# Side-chain changes in a minibinder against proteic killer suppression protein

The target was proteic killer suppression protein from Bacteroidota.

Target sequence: MNIEFENAALEELYTNGATQDHQYKRLPKDIIKRYIKVVNYIKGVRRLEDLFLIKSLHYEKKKGDLNGVDAVWINDQYRLFFYSSPDETGIIVNALLFEISKHYE

Starting binder sequence: GPEEEREVSEFFQEVQDNVDEMAREVAAVGTAAQVKDFSNLMLGLMVLLYEMKKRFGDLTDEELAEAKRRAEEMLASLQAQLAQVLADYRASQ

The two are predicted to dock like this:
């Protein structure tokens, strides 16, 4: 899929393995490494639906308060949230990454 | 308050459902540039809705009304883009 970053912090984490952004500056180093791997998995699939084939990602489209958010696991405590969109062929191939979120349940 | 929060939340969900269908319509008949422009505006709206929903408990009724107005304005812009895409497609038939 085509990856875009909604903010510089997410891009810095992917490219440099670190960021000074207050939202993520205390993110554990092992979580940053897993985030990079997860982004590479998303880049590696051709379309959104292919994420269901990578069981370790636990891909779902959220409902309720997070309706329309695409989510994958970084681990059992952290999620990567993105939105997705089609290209001109009608296939959902674009991902806008917007948050690493700590899952408390 | 809680009633205003519910109304704005329900409106945001309606917007989200509508823009998904609009994105499919634009992708079906739009040029690559039109699809890209629509997707950028749509994704910007989706992030706005997400960020505002996180803050609903902290917003006054006036701020909630402003949030709804901003979402309405962006939705109207998406609707105008879709209308132009359909008009261009029809003209090319």
């Amino acid at each position: 899929m085509n990856i875009e970053f909604e903010n510089a912090a997410l891009e810095e984490l992917y490219t440099n393995g670190a960021t000074q952004d207050h939202q993520y500056k205390r993110l554990p180093k092992d979580i940053i490494k897993r985030y990079i791997k997860v982004v590479n998995y998303i880049k590696g699939v051709r379309r959104l639906e292919d994420l269901f084939l990578i069981k370790s990602l636990h891909y779902e489209k959220k409902k309720g308060d997070l309706n329309g958010v695409d989510a994958v696991w970084i681990n059992d405590q952290y999620r990567l949230f993105f939105y997705s969109s089609p290209d001109e062929t009608g296939i959902i191939v674009n991902a806008l990454l917007f948050e690493i979120s700590k899952h408390y349940e | 308050g809680p009633e205003e929060e519910r109304e704005v939340s329900e409106f945001f969900q309606e917007v989200q459902d509508n823009v998904d269908e609009m994105a499919r319509e634009v992708a079906a008949v739009g040029t690559a540039a039109q699809v890209k422009d629509f997707s950028n505006l749509m994704l910007g709206l989706m992030v706005l809705l997400y960020e505002m929903k996180k803050r609903f408990g902290d917003l006054t009724d006036e701020e909630l009304a402003e949030a709804k107005r901003r979402a309405e304005e962006m939705l109207a812009s998406l609707q105008a883009q879709l209308a132009q895409v359909l008009a261009d497609y029809r003209a090319s038939q």

All structures here were generated by a model, and all effects on binding were predicted from them, not measured.

## Helix 2 and the target's acidic residues

The first mutant combined M46F and K53M, and predicted affinity decreased. In the binder's second helix, Met46 had rested on target Tyr83 and formed a backbone hydrogen bond with it, while Lys53 had hydrogen-bonded to the backbone of target Asp65. A methionine side chain cannot donate that bond, but the mutant had no reliable pose in which to check the consequences. The starting design remained the template.

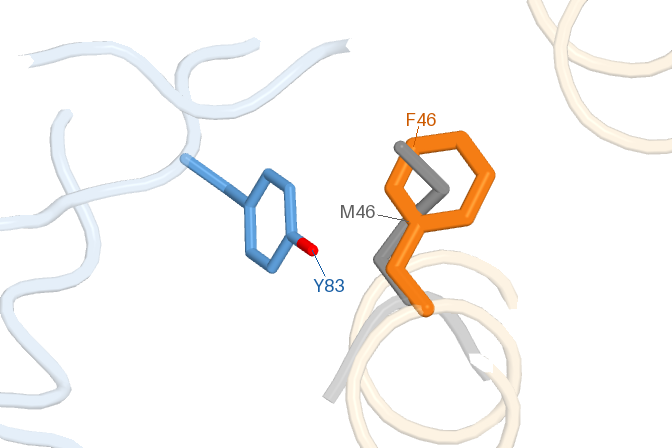
M46F near target Tyr83, laid onto the earlier design's pose, with the old side chain gray, the new one orange and the target residue blue. Throughout, dashed lines are the polar contacts of just the one model drawn; the text goes by what most predictions agree on, which may be fewer bonds.

With G44R and E51H, computed binding went up. Gly44 had made no lasting contact, whereas Arg44 formed a salt bridge with target Glu4 and leaned on Leu96. Binder Glu51 had sat near the like-charged target Glu99; histidine only grazed Glu6, Phe98 and Glu99. Both changes plausibly suited these acidic surroundings, though neither was tested alone. The binder also shifted, losing the hydrogen bond from its Gln16 to target Asn67. This mutant became the template.

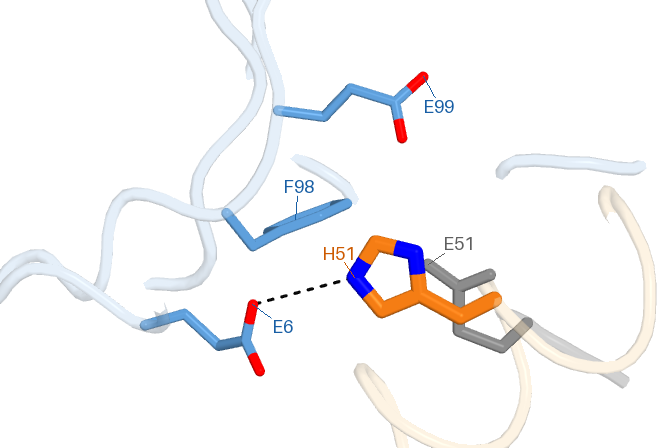
E51H beside target Glu6, Phe98 and Glu99.

A32K left predicted affinity about the same. Ala32, early in helix 2, had only brushed Glu88 in a target loop, and lysine reached both Glu88 and Thr89. No salt bridge appeared despite the opposite charges, which may be why the extra contact brought nothing. Alanine was kept.

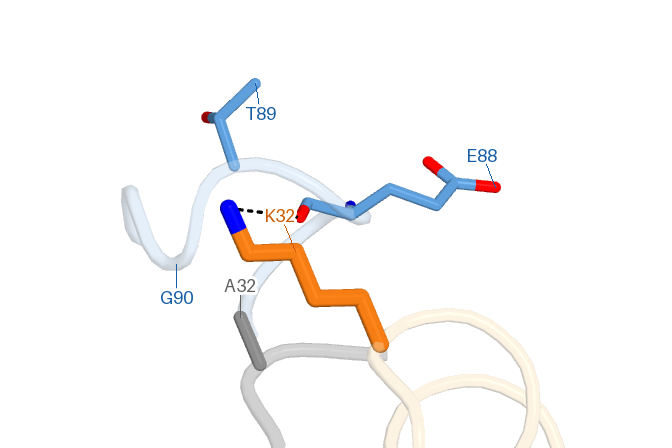
A32K next to target Glu88, Thr89 and Gly90.

Pairing M46V with K54N made predicted affinity fall sharply. In the template, Met46 lay against target Tyr83, and Lys54 formed a salt bridge with target Glu99. Valine is shorter than methionine and less suited to a helix, and asparagine has no charge. Either could have mattered, but the mutant could not be placed with confidence.

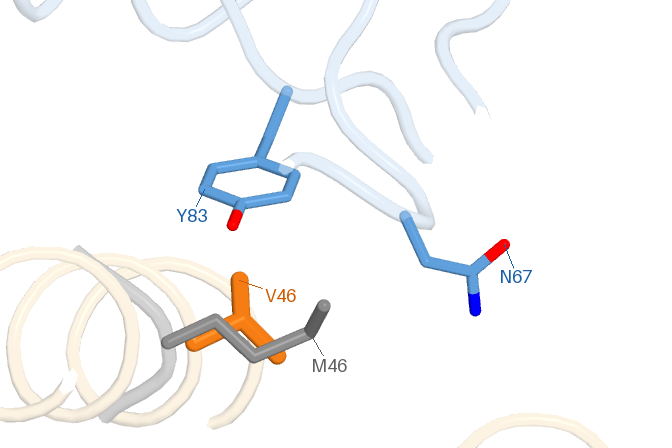
M46V with target Asn67 and Tyr83.

The predicted effect of R44S with K53G was strongly negative. These changes removed the binder's side of the salt bridges from Arg44 to target Glu4 and from Lys53 to target Asp65. No dependable pose emerged, so lost charge pairing was only a likely explanation, and glycine may also have loosened the helix.

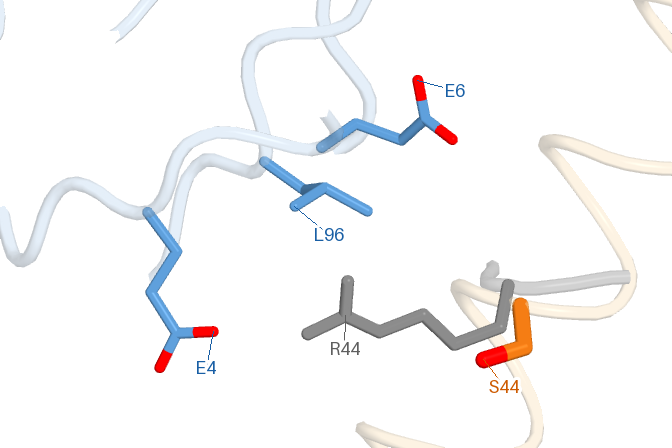
R44S near target Glu4, Glu6 and Leu96.

## The strands around target Tyr83

Computed binding held roughly steady with L43Y. Binder Leu43, midway along helix 2, had touched target Tyr83 and Ser84, and tyrosine kept Tyr83 while exchanging Ser84 for Ser85. That looked like an even trade along the same strand, and the template retained leucine.

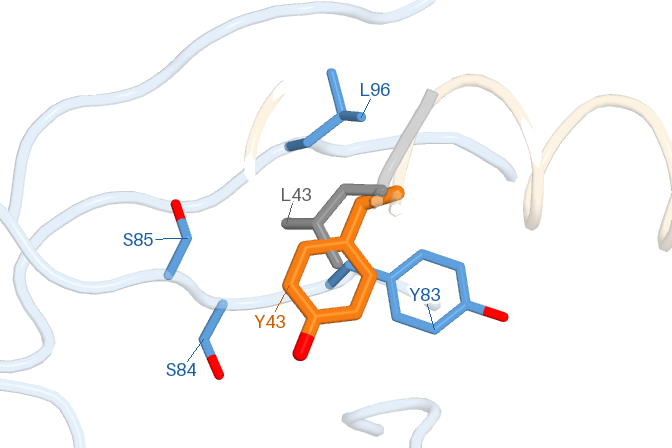
L43Y among target Tyr83, Ser84, Ser85 and Leu96.

V47E caused a large decrease in predicted affinity. Binder Val47 had nestled against target Tyr83, Phe98 and Glu6. Glutamate there would probably have pushed a charge against aromatic rings and next to another acid, although the mutant gave no trustworthy pose to confirm this.

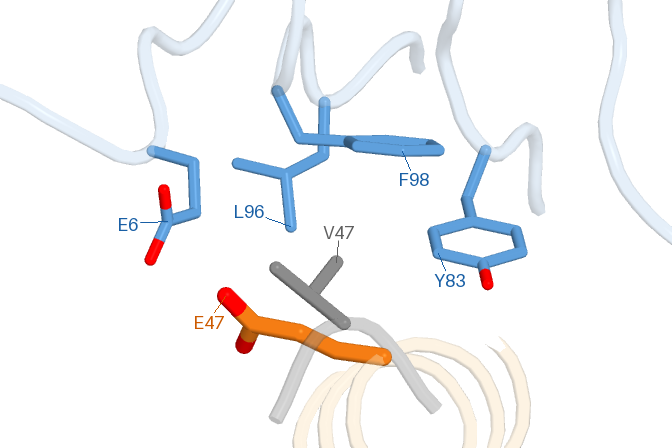
V47E facing target Glu6, Tyr83, Leu96 and Phe98.

When V47N was combined with K54T, computed binding also went far down. The binder's placement was again uncertain. Asparagine is neutral but polar, so the result fitted a need for a nonpolar side chain against target Tyr83 and Phe98. However, threonine could not replace the salt bridge from Lys54 to target Glu99, and the two costs could not be separated.

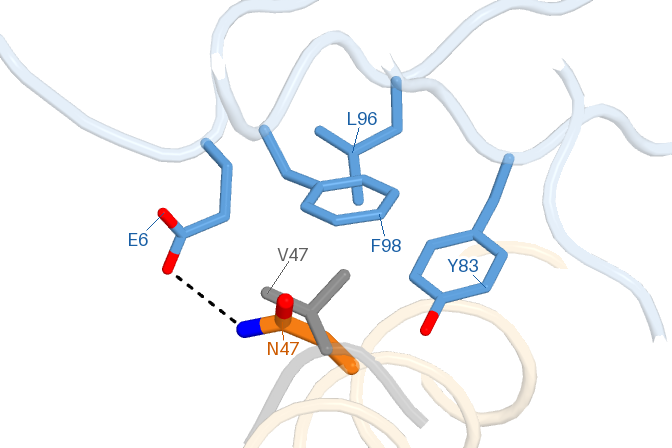
V47N with target Glu6, Tyr83, Leu96 and Phe98.

F12V together with M46F increased predicted affinity. Binder position 12, in helix 1, had no consistent target contact before or after. Phe46 lay against target Tyr83 as methionine had, perhaps gaining from ring-to-ring packing, and the pose shifted, bringing binder Leu43 onto target Leu96. M46F had also been in the first mutant, so its companion change or the template evidently mattered, and it could not take sole credit. Both changes entered the template.

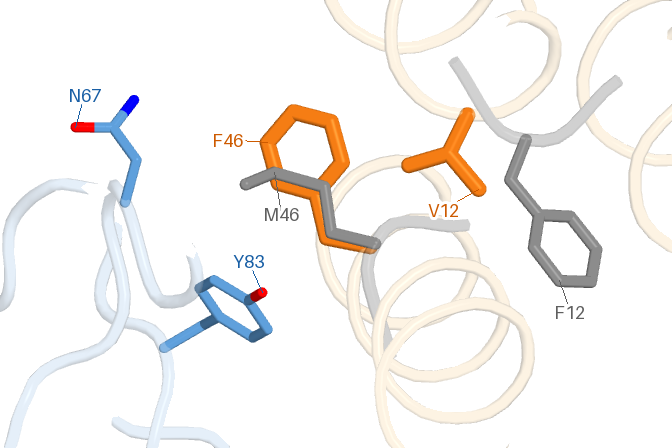
M46F and F12V, shown with target Asn67 and Tyr83.

## The patch around target Glu4

Predicted affinity fell with R44W. Tryptophan covered target Glu4, Glu6 and Leu96, and binder Lys36 and Ser39 picked up contacts on the target's Pro86 to Glu88 loop. The salt bridge from Arg44 to target Glu4 was gone, however, suggesting that charge was worth more here than extra packing. Arginine stayed.

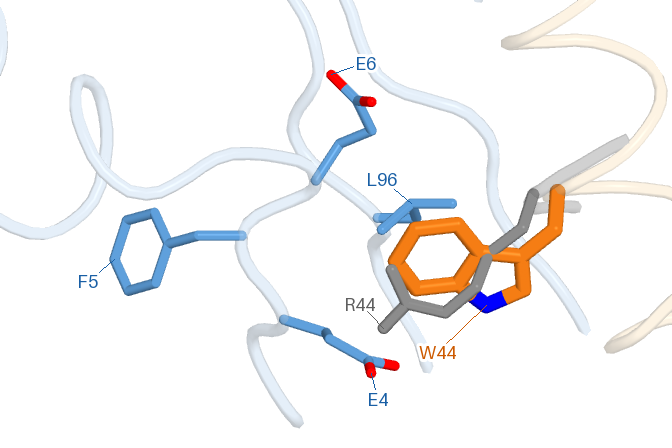
R44W beside target Glu4, Phe5, Glu6 and Leu96.

With N40R, predicted affinity rose substantially. Binder Asn40 had had no regular partner, but the longer arginine lay along target Glu4 and formed a salt bridge with it. Positions 40 and 44 are a helical turn apart, so both arginines could reach the same acid. As the only change, N40R accounted for the gain, and it was carried into the template.

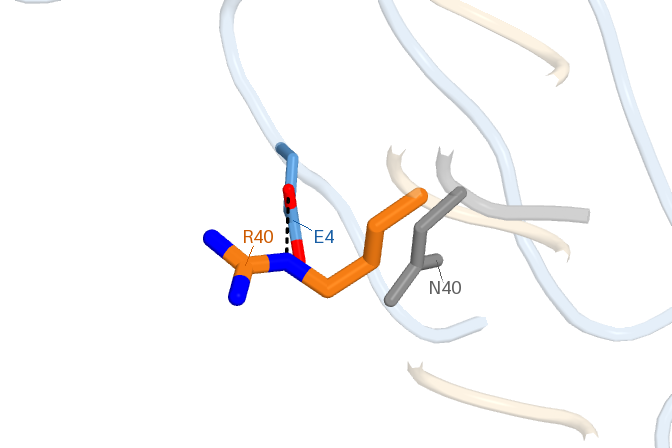
N40R and target Glu4.

## The helix 2 face and the flanking target loops

M42I plus F46Y sent computed binding down steeply. Binder Met42 had just skimmed target Ser85, and isoleucine lost that touch. Tyr46 still met target Tyr83, but binder Val35 left target Asp87 and Glu88, and Arg40 lost its packing against target Glu4. The added hydroxyl may have been poorly accommodated, though the contacts did not clearly explain so large a drop.

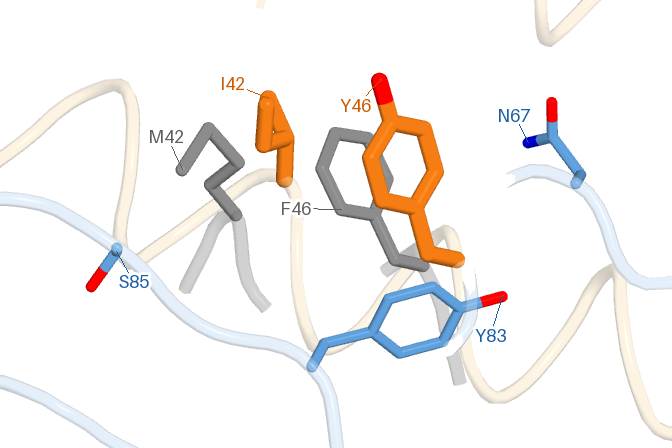
F46Y and M42I near target Asn67, Tyr83 and Ser85.

For Q13Y with V35N, the predicted effect was negative. In helix 1, Gln13 had scarcely reached target Asn67, while tyrosine settled against it and hydrogen-bonded to the backbone of Gly64. In helix 2, Val35 had contacted target Asp87 and Glu88, while asparagine kept only Glu88. Reduced packing on that loop may have outweighed the new bond, but neither change was isolated.

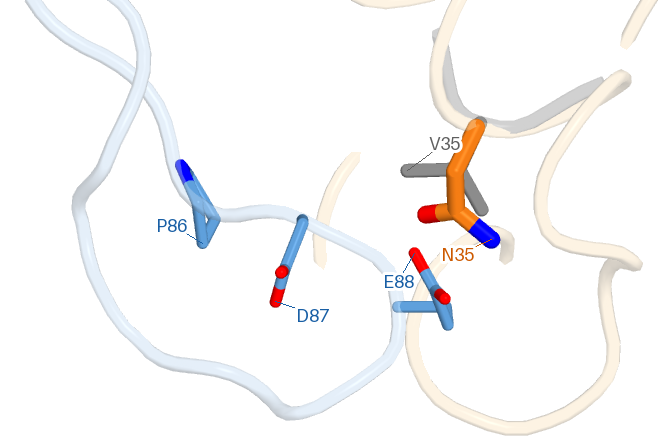
V35N alongside target Pro86, Asp87 and Glu88.

The mutant carrying R40Y and Y50I showed a large fall in predicted affinity. Tyr40 hardly touched target Glu4 and could not replace the salt bridge. Binder Tyr50 had fitted among target Leu66, Val69, Phe81, Tyr83, Phe98 and Glu99, hydrogen-bonding to the last; isoleucine reached only Leu66, Val69 and Phe98. The lost charge pair and the underfilled hydrophobic patch probably both contributed.

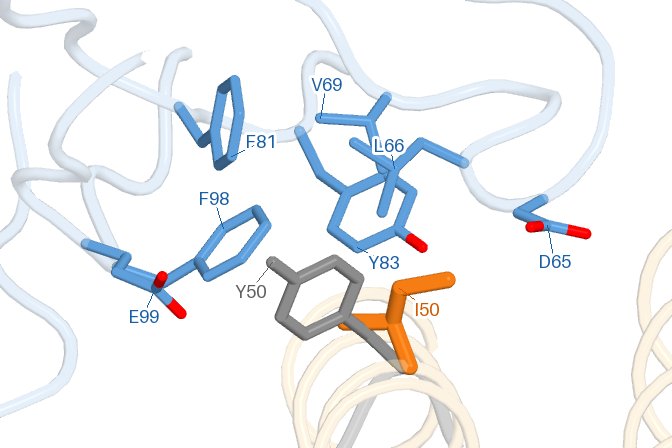
Y50I among target Asp65, Leu66, Val69, Phe81, Tyr83, Phe98 and Glu99.

Computed binding went down with L43I and Y50F. Ile43 kept target Tyr83 and Leu96 but lost Ser84 and Ser85. Phe50, lacking the hydroxyl, lost the hydrogen bond to target Glu99, along with contact to Val69 and Tyr83. Similar hydrophobicity was apparently not enough at one or both positions.

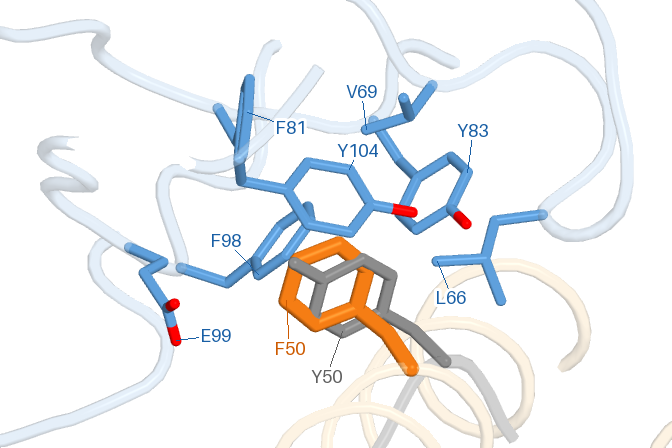
Y50F with target Leu66, Val69, Phe81, Tyr83, Phe98, Glu99 and Tyr104.

After V47A and K54R, predicted affinity decreased greatly. Alanine still touched target Glu6 and Phe98 but no longer reached Tyr83, and the binder moved. Lys54 had no persistent contact in this template, and arginine made none either. That pointed to lost bulk at position 47 as the likelier cause. New hydrogen bonds from binder His51 and Arg55, to target Glu6 and Gln23 respectively, did not compensate.

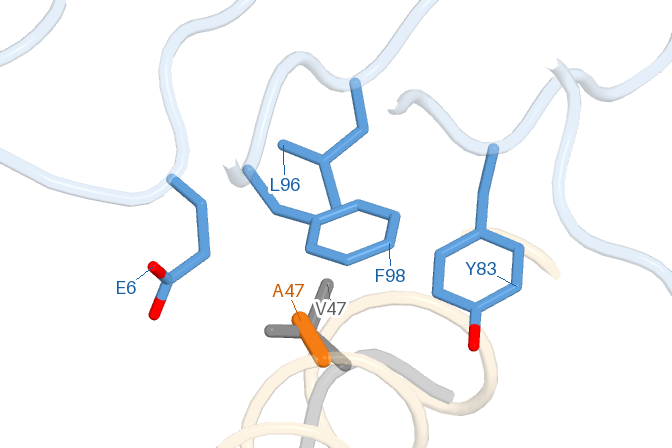
V47A opposite target Glu6, Tyr83, Leu96 and Phe98.

Combining L43V and F46D had a negative predicted effect. The shorter Val43 retained target Tyr83 but gave up Ser84, Ser85 and Leu96. Asp46 also stayed against target Tyr83, offering a small charged group where a ring had been. Either change could have thinned the nonpolar cover over this strand.

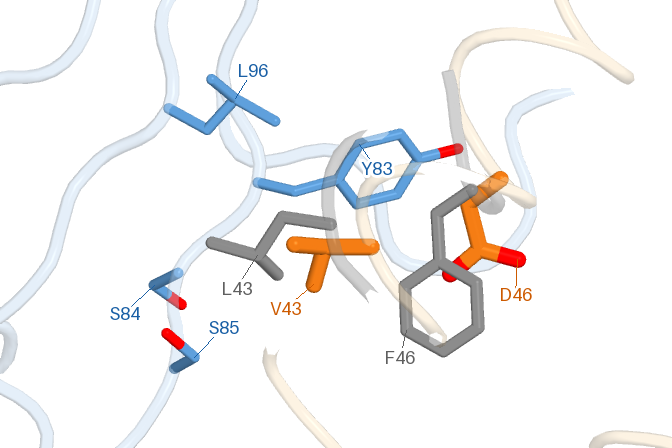
L43V and F46D near target Tyr83, Ser84, Ser85 and Leu96.

S39I with R44Q brought computed binding far down. Binder Ser39 had lightly touched target Ser85 and Pro86, and isoleucine sat more fully on Pro86. Gln44, however, lost both arginine's salt bridge to target Glu4 and its contact with Leu96, and binder Ala32 and Val35 came off the target loop. This agreed with the other replacements of Arg44, although S39I may have shared the cost.

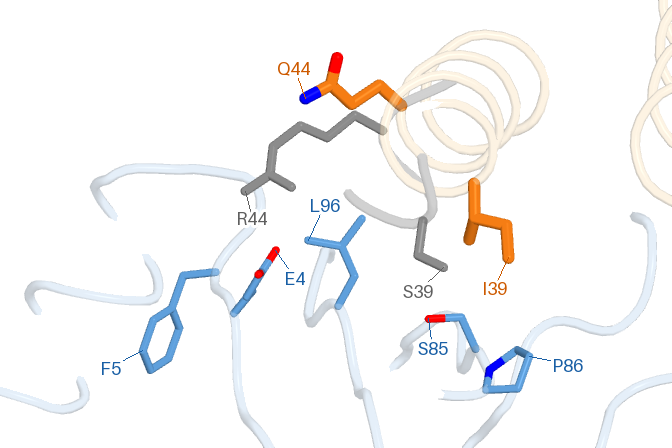
R44Q and S39I with target Glu4, Phe5, Ser85, Pro86 and Leu96.

On its own, L43F made predicted affinity fall sharply. Phenylalanine kept target Tyr83 and Ser85 but lost Ser84 and Leu96, and binder Val35 and Arg40 lost packing as well. Size alone was an unlikely reason, since tyrosine had been tolerated here. That earlier template lacked Phe46, Arg40 and the contact from Leu43 to target Leu96, so a ring may have had more to disturb in the later one. Leucine was retained.

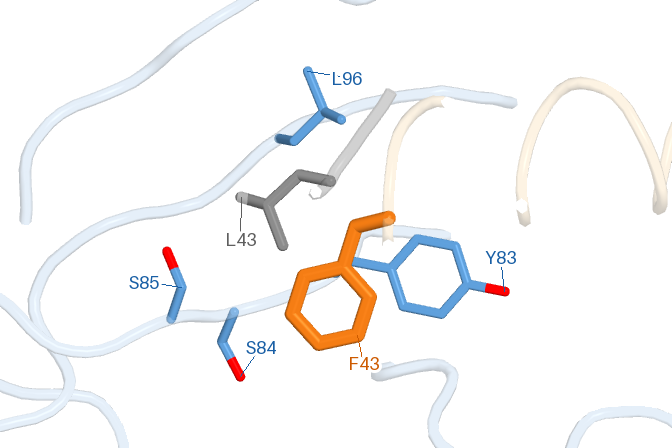
L43F against target Tyr83, Ser84, Ser85 and Leu96.

## The whole interface

The best design overall was the template carrying F12V, N40R, G44R, M46F and E51H. Its predicted affinity was far above that of the starting design, and its interface was modelled with confidence.

Final binder sequence: GPEEEREVSEFVQEVQDNVDEMAREVAAVGTAAQVKDFSRLMLRLFVLLYHMKKRFGDLTDEELAEAKRRAEEMLASLQAQLAQVLADYRASQ

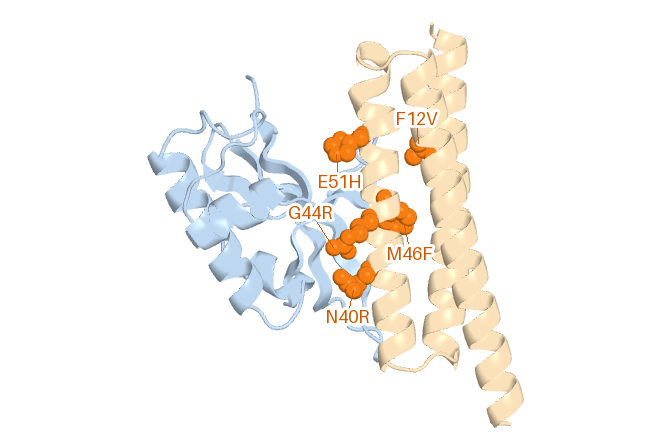
The final complex, with the target pale blue, the binder pale orange and the side chains that differ from the start as orange spheres.

The predictions favored a binder that laid the nonpolar center of helix 2 across the target's strands. That meant Leu43 spanning target Tyr83 and Leu96, Phe46 (favored together with Val12) on target Tyr83, and a compact Val47 against target Tyr83 and Phe98. Binder Tyr50 supplied a ring for the patch around target Leu66 and Phe81, plus a hydroxyl for Glu99.

Around that center, they favored positive charge, above all Arg40 and Arg44 at target Glu4, with Lys53 near target Asp65. The small nonpolar Ala32 and Val35 were sufficient at the target's Asp87 and Glu88 loop.

They argued against an acid at binder position 47, replacing either arginine, and phenylalanine at 43 in the final setting. With less certainty, because the changes came in pairs, they also disfavored polar or smaller residues at 46 and 47, beta-branched residues at 43, loss of Tyr50, and an acid at 51 beside target Glu99.